How does a nanobody grip a surface where greasy side chains and exposed strand backbone lie among charged residues? That is the problem posed by this site on the ribonuclease VapC from Opitutae. All structures and all gains or losses in binding here are computed, and none has been measured.

Target sequence: MKYLLDTHAAVWALEESPHLSPRVRDLILDRSPADFVIADVTILEVACLIRSSRLPRKEDPVARLEKLCALFLPVRITTQIAWRAASLDWAHRDPADRLICATALEHDLILVTRARKITEWGAVPVFIVFYVKKFSLCFASH

Starting nanobody: QVQLVESGGGLVQAGGSLRLSCAASGSISSALQAGWYRQAPGKQRELVAAINDEGEIEYADSVKGRFTLSRDNAKNTVYLQMNSLKPEDTAVYYCNVIREAAYWGQGTQVTVSS

A model of the two together, with the target as the first chain:
């Protein structure tokens, strides 16, 4: 285990989103899928995205969540992770972000994210995922 | 496995410039990302700038337009050009490289006097 995907990065990899550059997508999916994990709370966040129609509902939602967990091993929220998440010296209050960052810290994982609140905070080693500018321009001009 | 050595820190007057260098003992051409963090006394470490292997760069809002990050794979070196320095830029600056793990330098002190 080397990398922890935040919820957006996990969804982008699962859905083969154009938001990920081909280089980053290949790294996550083809080269070392066993090296990329998710936090338990990411399962809930993806479930919420499915329920709110932010993701397509072409198949059974539980089966989609099982595919996510087969692709990326979920790391359990332990008592140590929960205490760390509650104790972070960070003004950002989102419980999911705090749990994801605490999971990365407890397991010495590099967090894969584009969330500026996390990247600017600097307490967690991050691999920053960027917008693919070409796709953003195409979608915006349509 | 990768050792990082920072240089170029020092004392400079407000409005001045410094160029930080980070030399890697191993190849950085396989690195996913390289960049700089800083930590001022009594504060948490914060991101300054990071560049990935596709040349995409993230800057902290506080340094955007004043600092320029660059990477020279042939020299295994990452540079931070710091212009228009302010007293609030005073910190220890750490080089960071992301490969199979996160690698850190020992830090170099930057002090900006008013």
């Amino acid at each position: 285990m080397k990398y922890l995907l935040d919820t957006h990065a996990a969804v982008w990899a699962l859905e083969e989103s154009p938001h990920l550059s081909p280089r980053v997508r290949d790294l996550i999916l083809d080269r070392s899928p066993a090296d990329f994990v998710i936090a338990d709370v990411t399962i809930l966040e993806v479930a919420c995205l499915i329920r709110s129609s932010r993701l397509p509902r072409k198949e059974d939602p539980v089966a989609r969540l099982e595919k996510l967990c087969a692709l990326f091993l979920p790391v359990r929220i332990t008592t140590q992770i929960a205490w760390r998440a509650a104790s972070l010296d960070w003004a950002h209050r989102d419980p999911a972000d705090r749990l994801i960052c605490a999971t990365a810290l407890e397991h010495d994982l590099i967090l894969v994210t584009r969330a500026r609140k996390i990247t600017e905070w600097g307490a967690v080693p991050v691999f920053i995922v960027f917008y693919v500018k070409k796709f953003s321009l195409c979608f915006a001009s349509h | 496995q990768v050792q990082l050595v920072e240089s170029g820190g020092g004392l400079v007057q407000a409005g001045g410039s410094l160029r930080l260098s980070c030399a890697a003992s191993g190849s950085i051409s396989s690195a996913l990302q390289a960049g700089w963090y800083r930590q001022a006394p009594g504060k948490q470490r914060e991101l300054v700038a990071a560049i990935n292997d596709e040349g995409e760069i993230e800057y902290a809002d506080s340094v955007k337009g004043r600092f320029t990050l660059s990477r020279d794979n042939a020299k295994n070196t990452v540079y931070l050009q710091m212009n228009s320095l302010k007293p609030e830029d005073t910190a220890v600056y750490y080089c960071n490289v992301i490969r199979e793990a996160a690698y850190w330098g020992q830090g170099t002190q930057v002090t900006v006097s008013s």

Residues are numbered sequentially along each chain, without an antibody numbering scheme. Each round makes replacements in the template, the best nanobody so far, and is compared with it.

## Round 1

Problem: What does Leu32Phe/Asp53Arg, in CDR1 and CDR2, do to the starting design?

Solution: It ranks far worse and is dropped. In the template, Leu32 touches the target's Arg23, Leu27 and Phe127, while Asp53 forms a salt bridge with Arg23. The variant cannot be placed reliably. Repulsion between two arginines is plausible, but the replacements are not tested separately here.

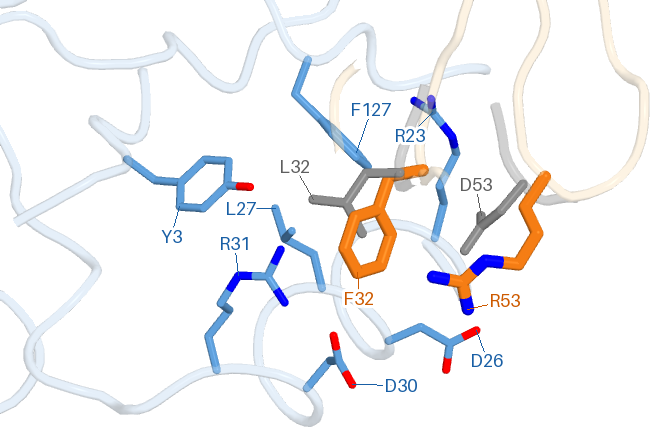
Leu32Phe/Asp53Arg near the target's Arg23, Leu27 and Phe127, with old side chains gray, new ones orange and target residues blue. Dashes in these pictures mark polar contacts in a single prediction; some don't hold up in repeat predictions, and the text doesn't count them.

## Round 2

Problem: How does Gln33Tyr fare in CDR1?

Solution: It scores far below the template. Gln33 hydrogen-bonds to the backbone of the target's Val126 and Ile128, and the variant has no trustworthy placement. An amide can both donate and accept bonds along a strand, in a geometry that tyrosine probably cannot copy.

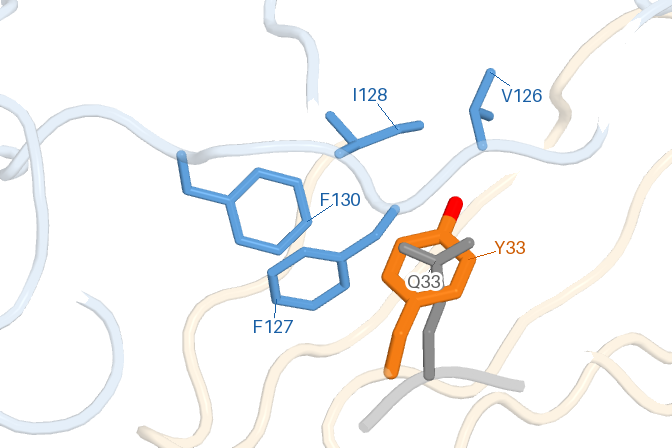
Gln33Tyr beside the target's Val126, Phe127 and Ile128.

## Round 3

Problem: Does Ile57Leu in CDR2 matter?

Solution: The ranking hardly moves, so the template stays. Both isomers only graze the target's Phe130.

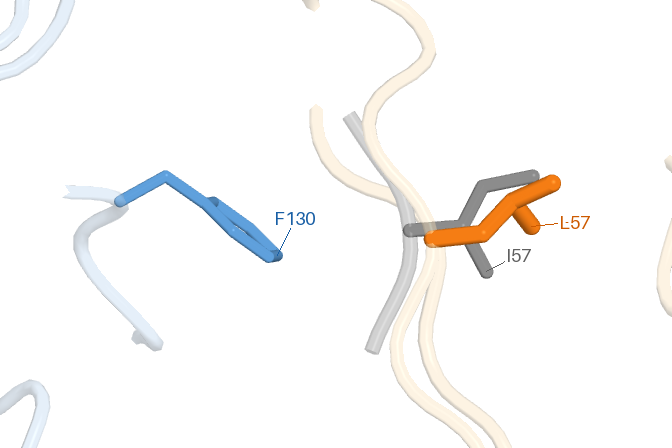
Ile57Leu and the target's Phe130.

## Round 4

Problem: What follows from Asp53Glu/Glu58Ile, both in CDR2?

Solution: The pair scores level with the template and is not kept. Glu53 exchanges the salt bridge to the target's Arg23 for a hydrogen bond to Ser21. Ile58 removes a negative charge near the target's Glu120 and touches Thr119 and Ile128, but leaves Phe130. Gains and losses may cancel.

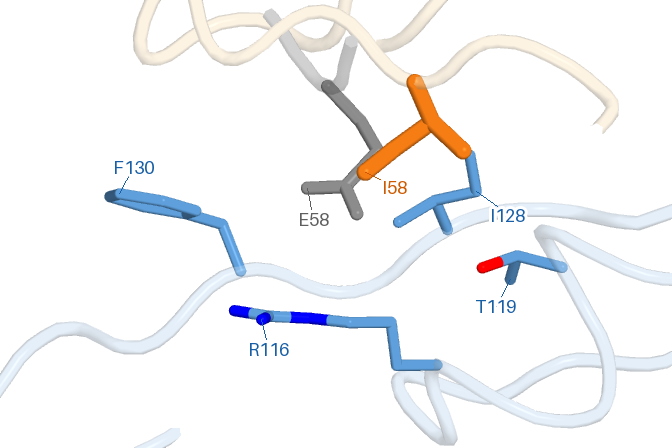
Glu58Ile among the target's Thr119, Ile128 and Phe130.

## Round 5

Problem: What about two aromatics in CDR2, Glu56Tyr/Glu58Trp?

Solution: This ranks about the same, leaving the template unchanged. Tyr56 meets the target's Phe130, as glutamate does. Trp58 keeps Ile128 and Phe130, touches Glu120 and hydrogen-bonds to Thr119. The contacts do not explain why this brings no gain.

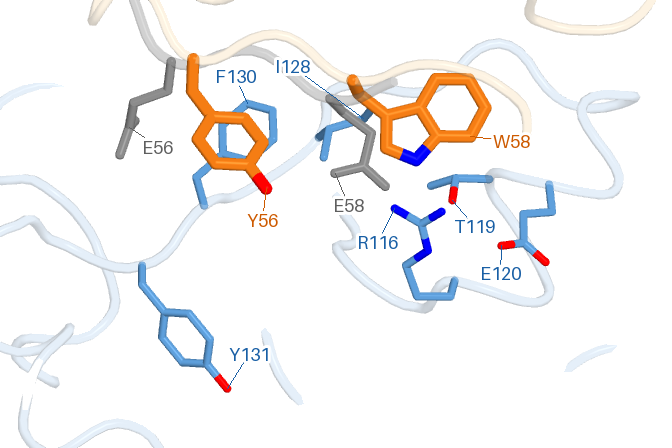
Glu56Tyr/Glu58Trp near the target's Thr119, Ile128 and Phe130.

## Round 6

Problem: What does Glu56Gln do alone?

Solution: It is expected to help, and joins the template. Both side chains rest against the target's Phe130, where a neutral amide may be cheaper to shield from water than a charge. Elsewhere, the nanobody's Lys64 gains a salt bridge to the target's Glu120.

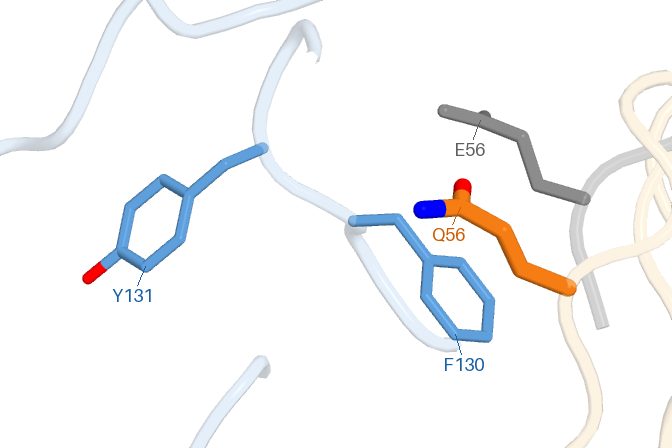
Glu56Gln beside the target's Phe130 and Tyr131.

## Round 7

Problem: How does Glu58Asn, two residues along, compare?

Solution: It ranks far worse and is discarded. Glu58 lies against the target's Ile128 and Phe130, whereas the variant yields no dependable model of the complex. Asparagine may offer these residues too little nonpolar surface.

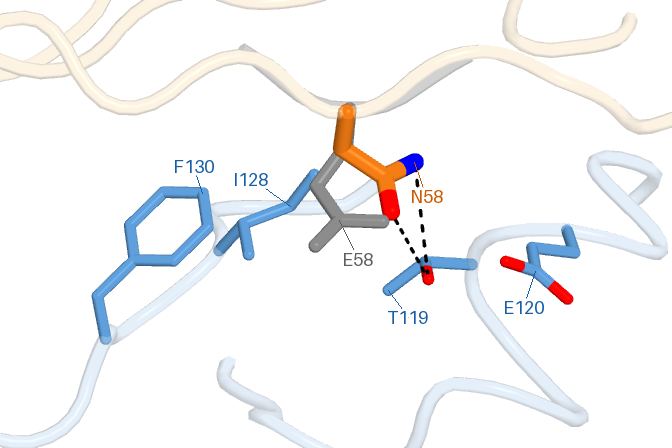
Glu58Asn near the target's Ile128 and Phe130.

## Round 8

Problem: What is the effect of Leu32Lys in CDR1?

Solution: It is expected to hurt, so leucine stays. Leu32 contacts the target's Arg23 and Phe127; with lysine, the placement is uncertain. A positive charge probably suits neither neighbor.

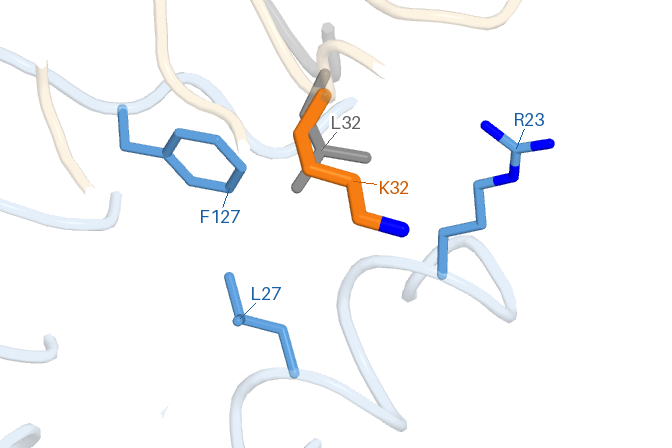
Leu32Lys near the target's Arg23, Leu27 and Phe127.

## Round 9

Problem: Where does Leu32Phe/Glu100Gly, in CDR1 and CDR3, rank?

Solution: It scores above the template and replaces it. Phe32 retains the target's Arg23 and Phe127 and adds Val24 and Leu27, apparently filling this largely greasy patch better. The backbone hydrogen bond at position 100 moves from the target's Arg31 to Tyr3, perhaps through glycine's flexibility. Either replacement could contribute.

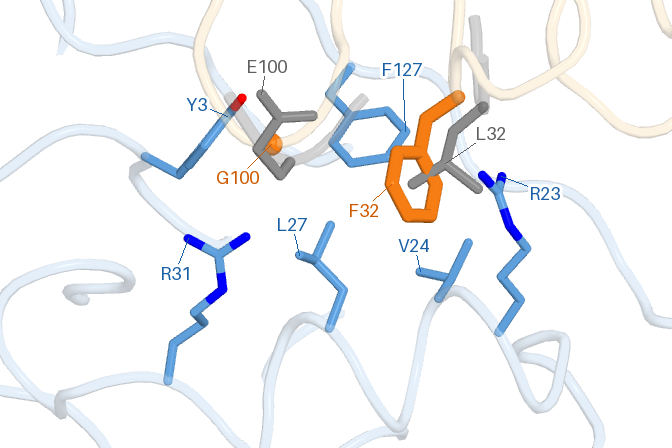
Leu32Phe/Glu100Gly with the target's Tyr3, Arg23, Val24, Leu27, Arg31 and Phe127.

## Round 10

Problem: How does Ala101Tyr in CDR3 fare?

Solution: It scores far below the template and is set aside. Ala101 only brushes the target's Tyr3. Tyr101 reaches Lys2, while the nanobody's Leu47 loses contact with the target's Gly122. The ring may shift the nanobody, though the contacts hardly explain so large a drop.

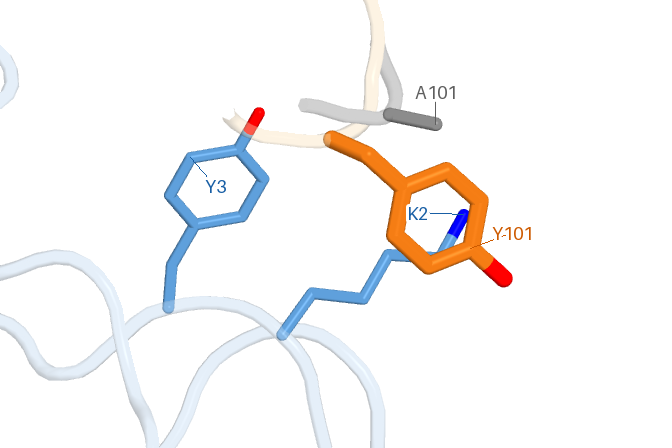
Ala101Tyr beside the target's Lys2 and Tyr3.

## Round 11

Problem: And Asn52Asp/Ala101Glu, which adds acids to CDR2 and CDR3?

Solution: The pair ranks better and is carried forward. Asp52 touches the target's Phe130, as asparagine does. Glu101 forms a salt bridge with the target's Lys2, which neither alanine nor tyrosine can offer. That is a plausible cause, although Asp52 may share the credit.

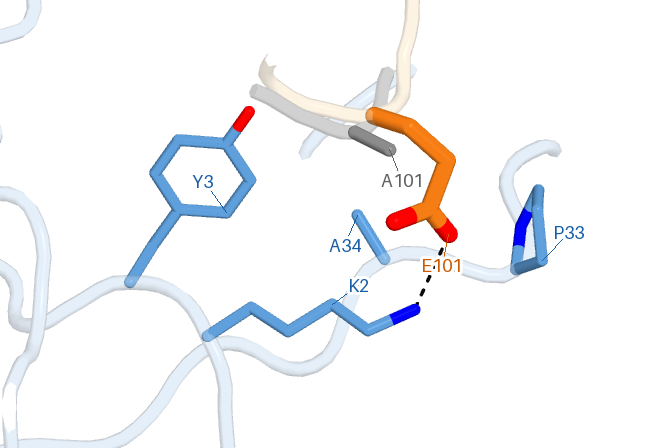
Ala101Glu near the target's Lys2 and Tyr3.

## Round 12

Problem: What comes of Ile57Thr/Glu58Gln in CDR2?

Solution: It is expected to help, and becomes the template. Thr57, like isoleucine, only skims the target's Phe130. Gln58 turns glutamate's salt bridge with the target's Arg116 into a hydrogen bond, and keeps Thr119, Ile128 and Phe130. The framework's Gln44 and Arg45 gain bonds to the backbone of the target's Asp89 and Ala123. Glutamate's reach without its charge may suit this mixed surface, but neither replacement is isolated.

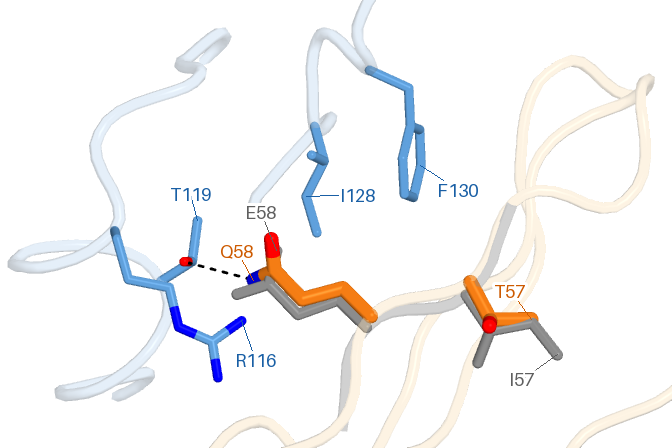
Ile57Thr/Glu58Gln with the target's Arg116, Thr119, Ile128 and Phe130.

## Round 13

Problem: What does Phe32Tyr/Gly100Asp do in CDR1 and CDR3?

Solution: It ranks far worse, and the template stands. Tyr32 loses the target's Arg23 and Val24, while Asp100 returns the backbone bond from Tyr3 to Arg31. The nanobody's Gln58 and Tyr59 also lose bonds to the target's Arg116. The added hydroxyl, the loss of glycine or both may be responsible.

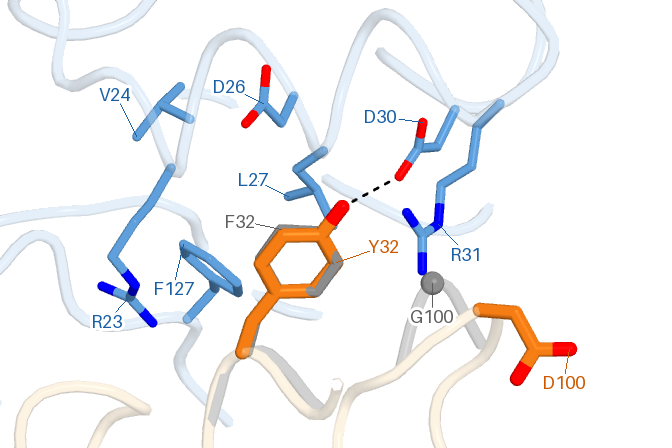
Phe32Tyr/Gly100Asp near the target's Arg23, Val24, Leu27, Arg31 and Phe127.

## Round 14

Problem: How do the larger side chains of Phe32Trp/Ile98Tyr fare in these loops?

Solution: They score far below the template and are dropped. Trp32 also gives up the target's Arg23 and Val24. Tyr98 keeps Tyr3 and Phe127, adds Ile110 and bonds to the Val126 backbone, but the nanobody's Gln33 loses its own bond there. Either ring may crowd the interface.

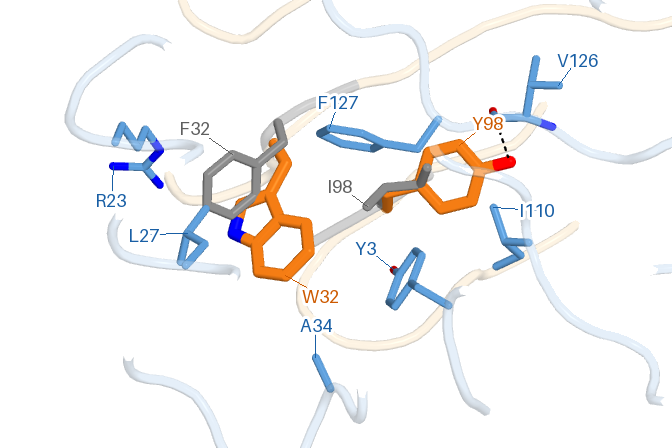
Phe32Trp/Ile98Tyr among the target's Tyr3, Leu27, Ile110, Val126 and Phe127.

## Round 15

Problem: What happens with the smaller side chains of Phe32Leu/Gln56Gly, in CDR1 and CDR2?

Solution: The design ranks far worse and is not kept. Leu32 reaches only the target's Leu27 and Phe127. Gly56 scarcely meets Phe130 and lacks glutamine's bond to the Tyr131 backbone. Both losses may count.

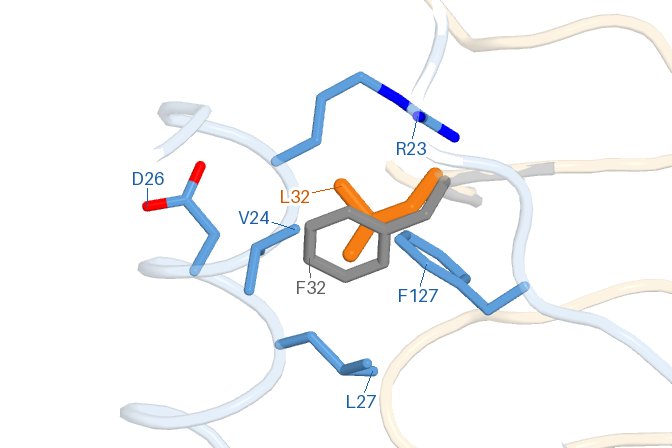
Phe32Leu near the target's Arg23, Val24, Leu27 and Phe127.

## Round 16

Problem: What does Phe32Leu do by itself?

Solution: It scores below the template, though less severely than the previous pair. Leucine keeps the target's Arg23, Leu27 and Phe127 but misses Val24, and the nanobody's Gln33 and Gln58 each lose a hydrogen bond. This supports phenylalanine here and suggests that Gln56Gly adds a cost of its own.

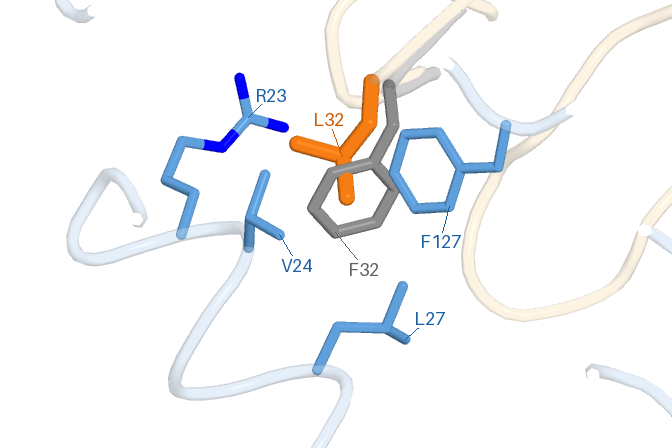
Phe32Leu with the target's Arg23, Val24, Leu27 and Phe127.

## The resulting design

The best design comes from round 12 and carries Leu32Phe/Asn52Asp/Glu56Gln/Ile57Thr/Glu58Gln/Glu100Gly/Ala101Glu. It ranks far better than the start, with a confidently predicted interface.

Final nanobody: QVQLVESGGGLVQAGGSLRLSCAASGSISSAFQAGWYRQAPGKQRELVAAIDDEGQTQYADSVKGRFTLSRDNAKNTVYLQMNSLKPEDTAVYYCNVIRGEAYWGQGTQVTVSS

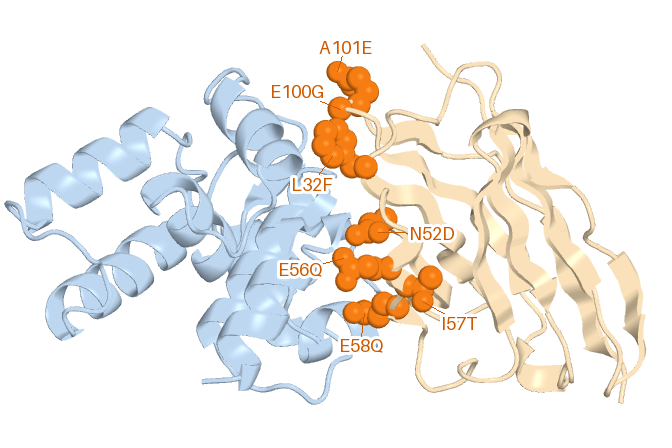
The final complex, with the target pale blue, the nanobody pale orange and side chains that differ from the start as orange spheres.

## What this target wants

The predictions favor phenylalanine at nanobody position 32, against the target's Arg23, Val24, Leu27 and Phe127, and glutamine at 33, bonded to the strand backbone. They favor glutamines at 56 and 58, combining contact with the target's Phe130 with hydrogen bonding. Acids at 53 and 101 pair with the target's Arg23 and Lys2, and Gly100 bonds to its Tyr3, although the evidence for these three, and for Gln58, comes from paired replacements. Position 57 makes little contact.

The predictions disfavor lysine or leucine at 32, tyrosine at 33 or 101, and asparagine at 58. Tyrosine or tryptophan at 32, Arg53, Gly56, Tyr98 and Asp100 appear only in pairs that rank far worse, so they call for caution.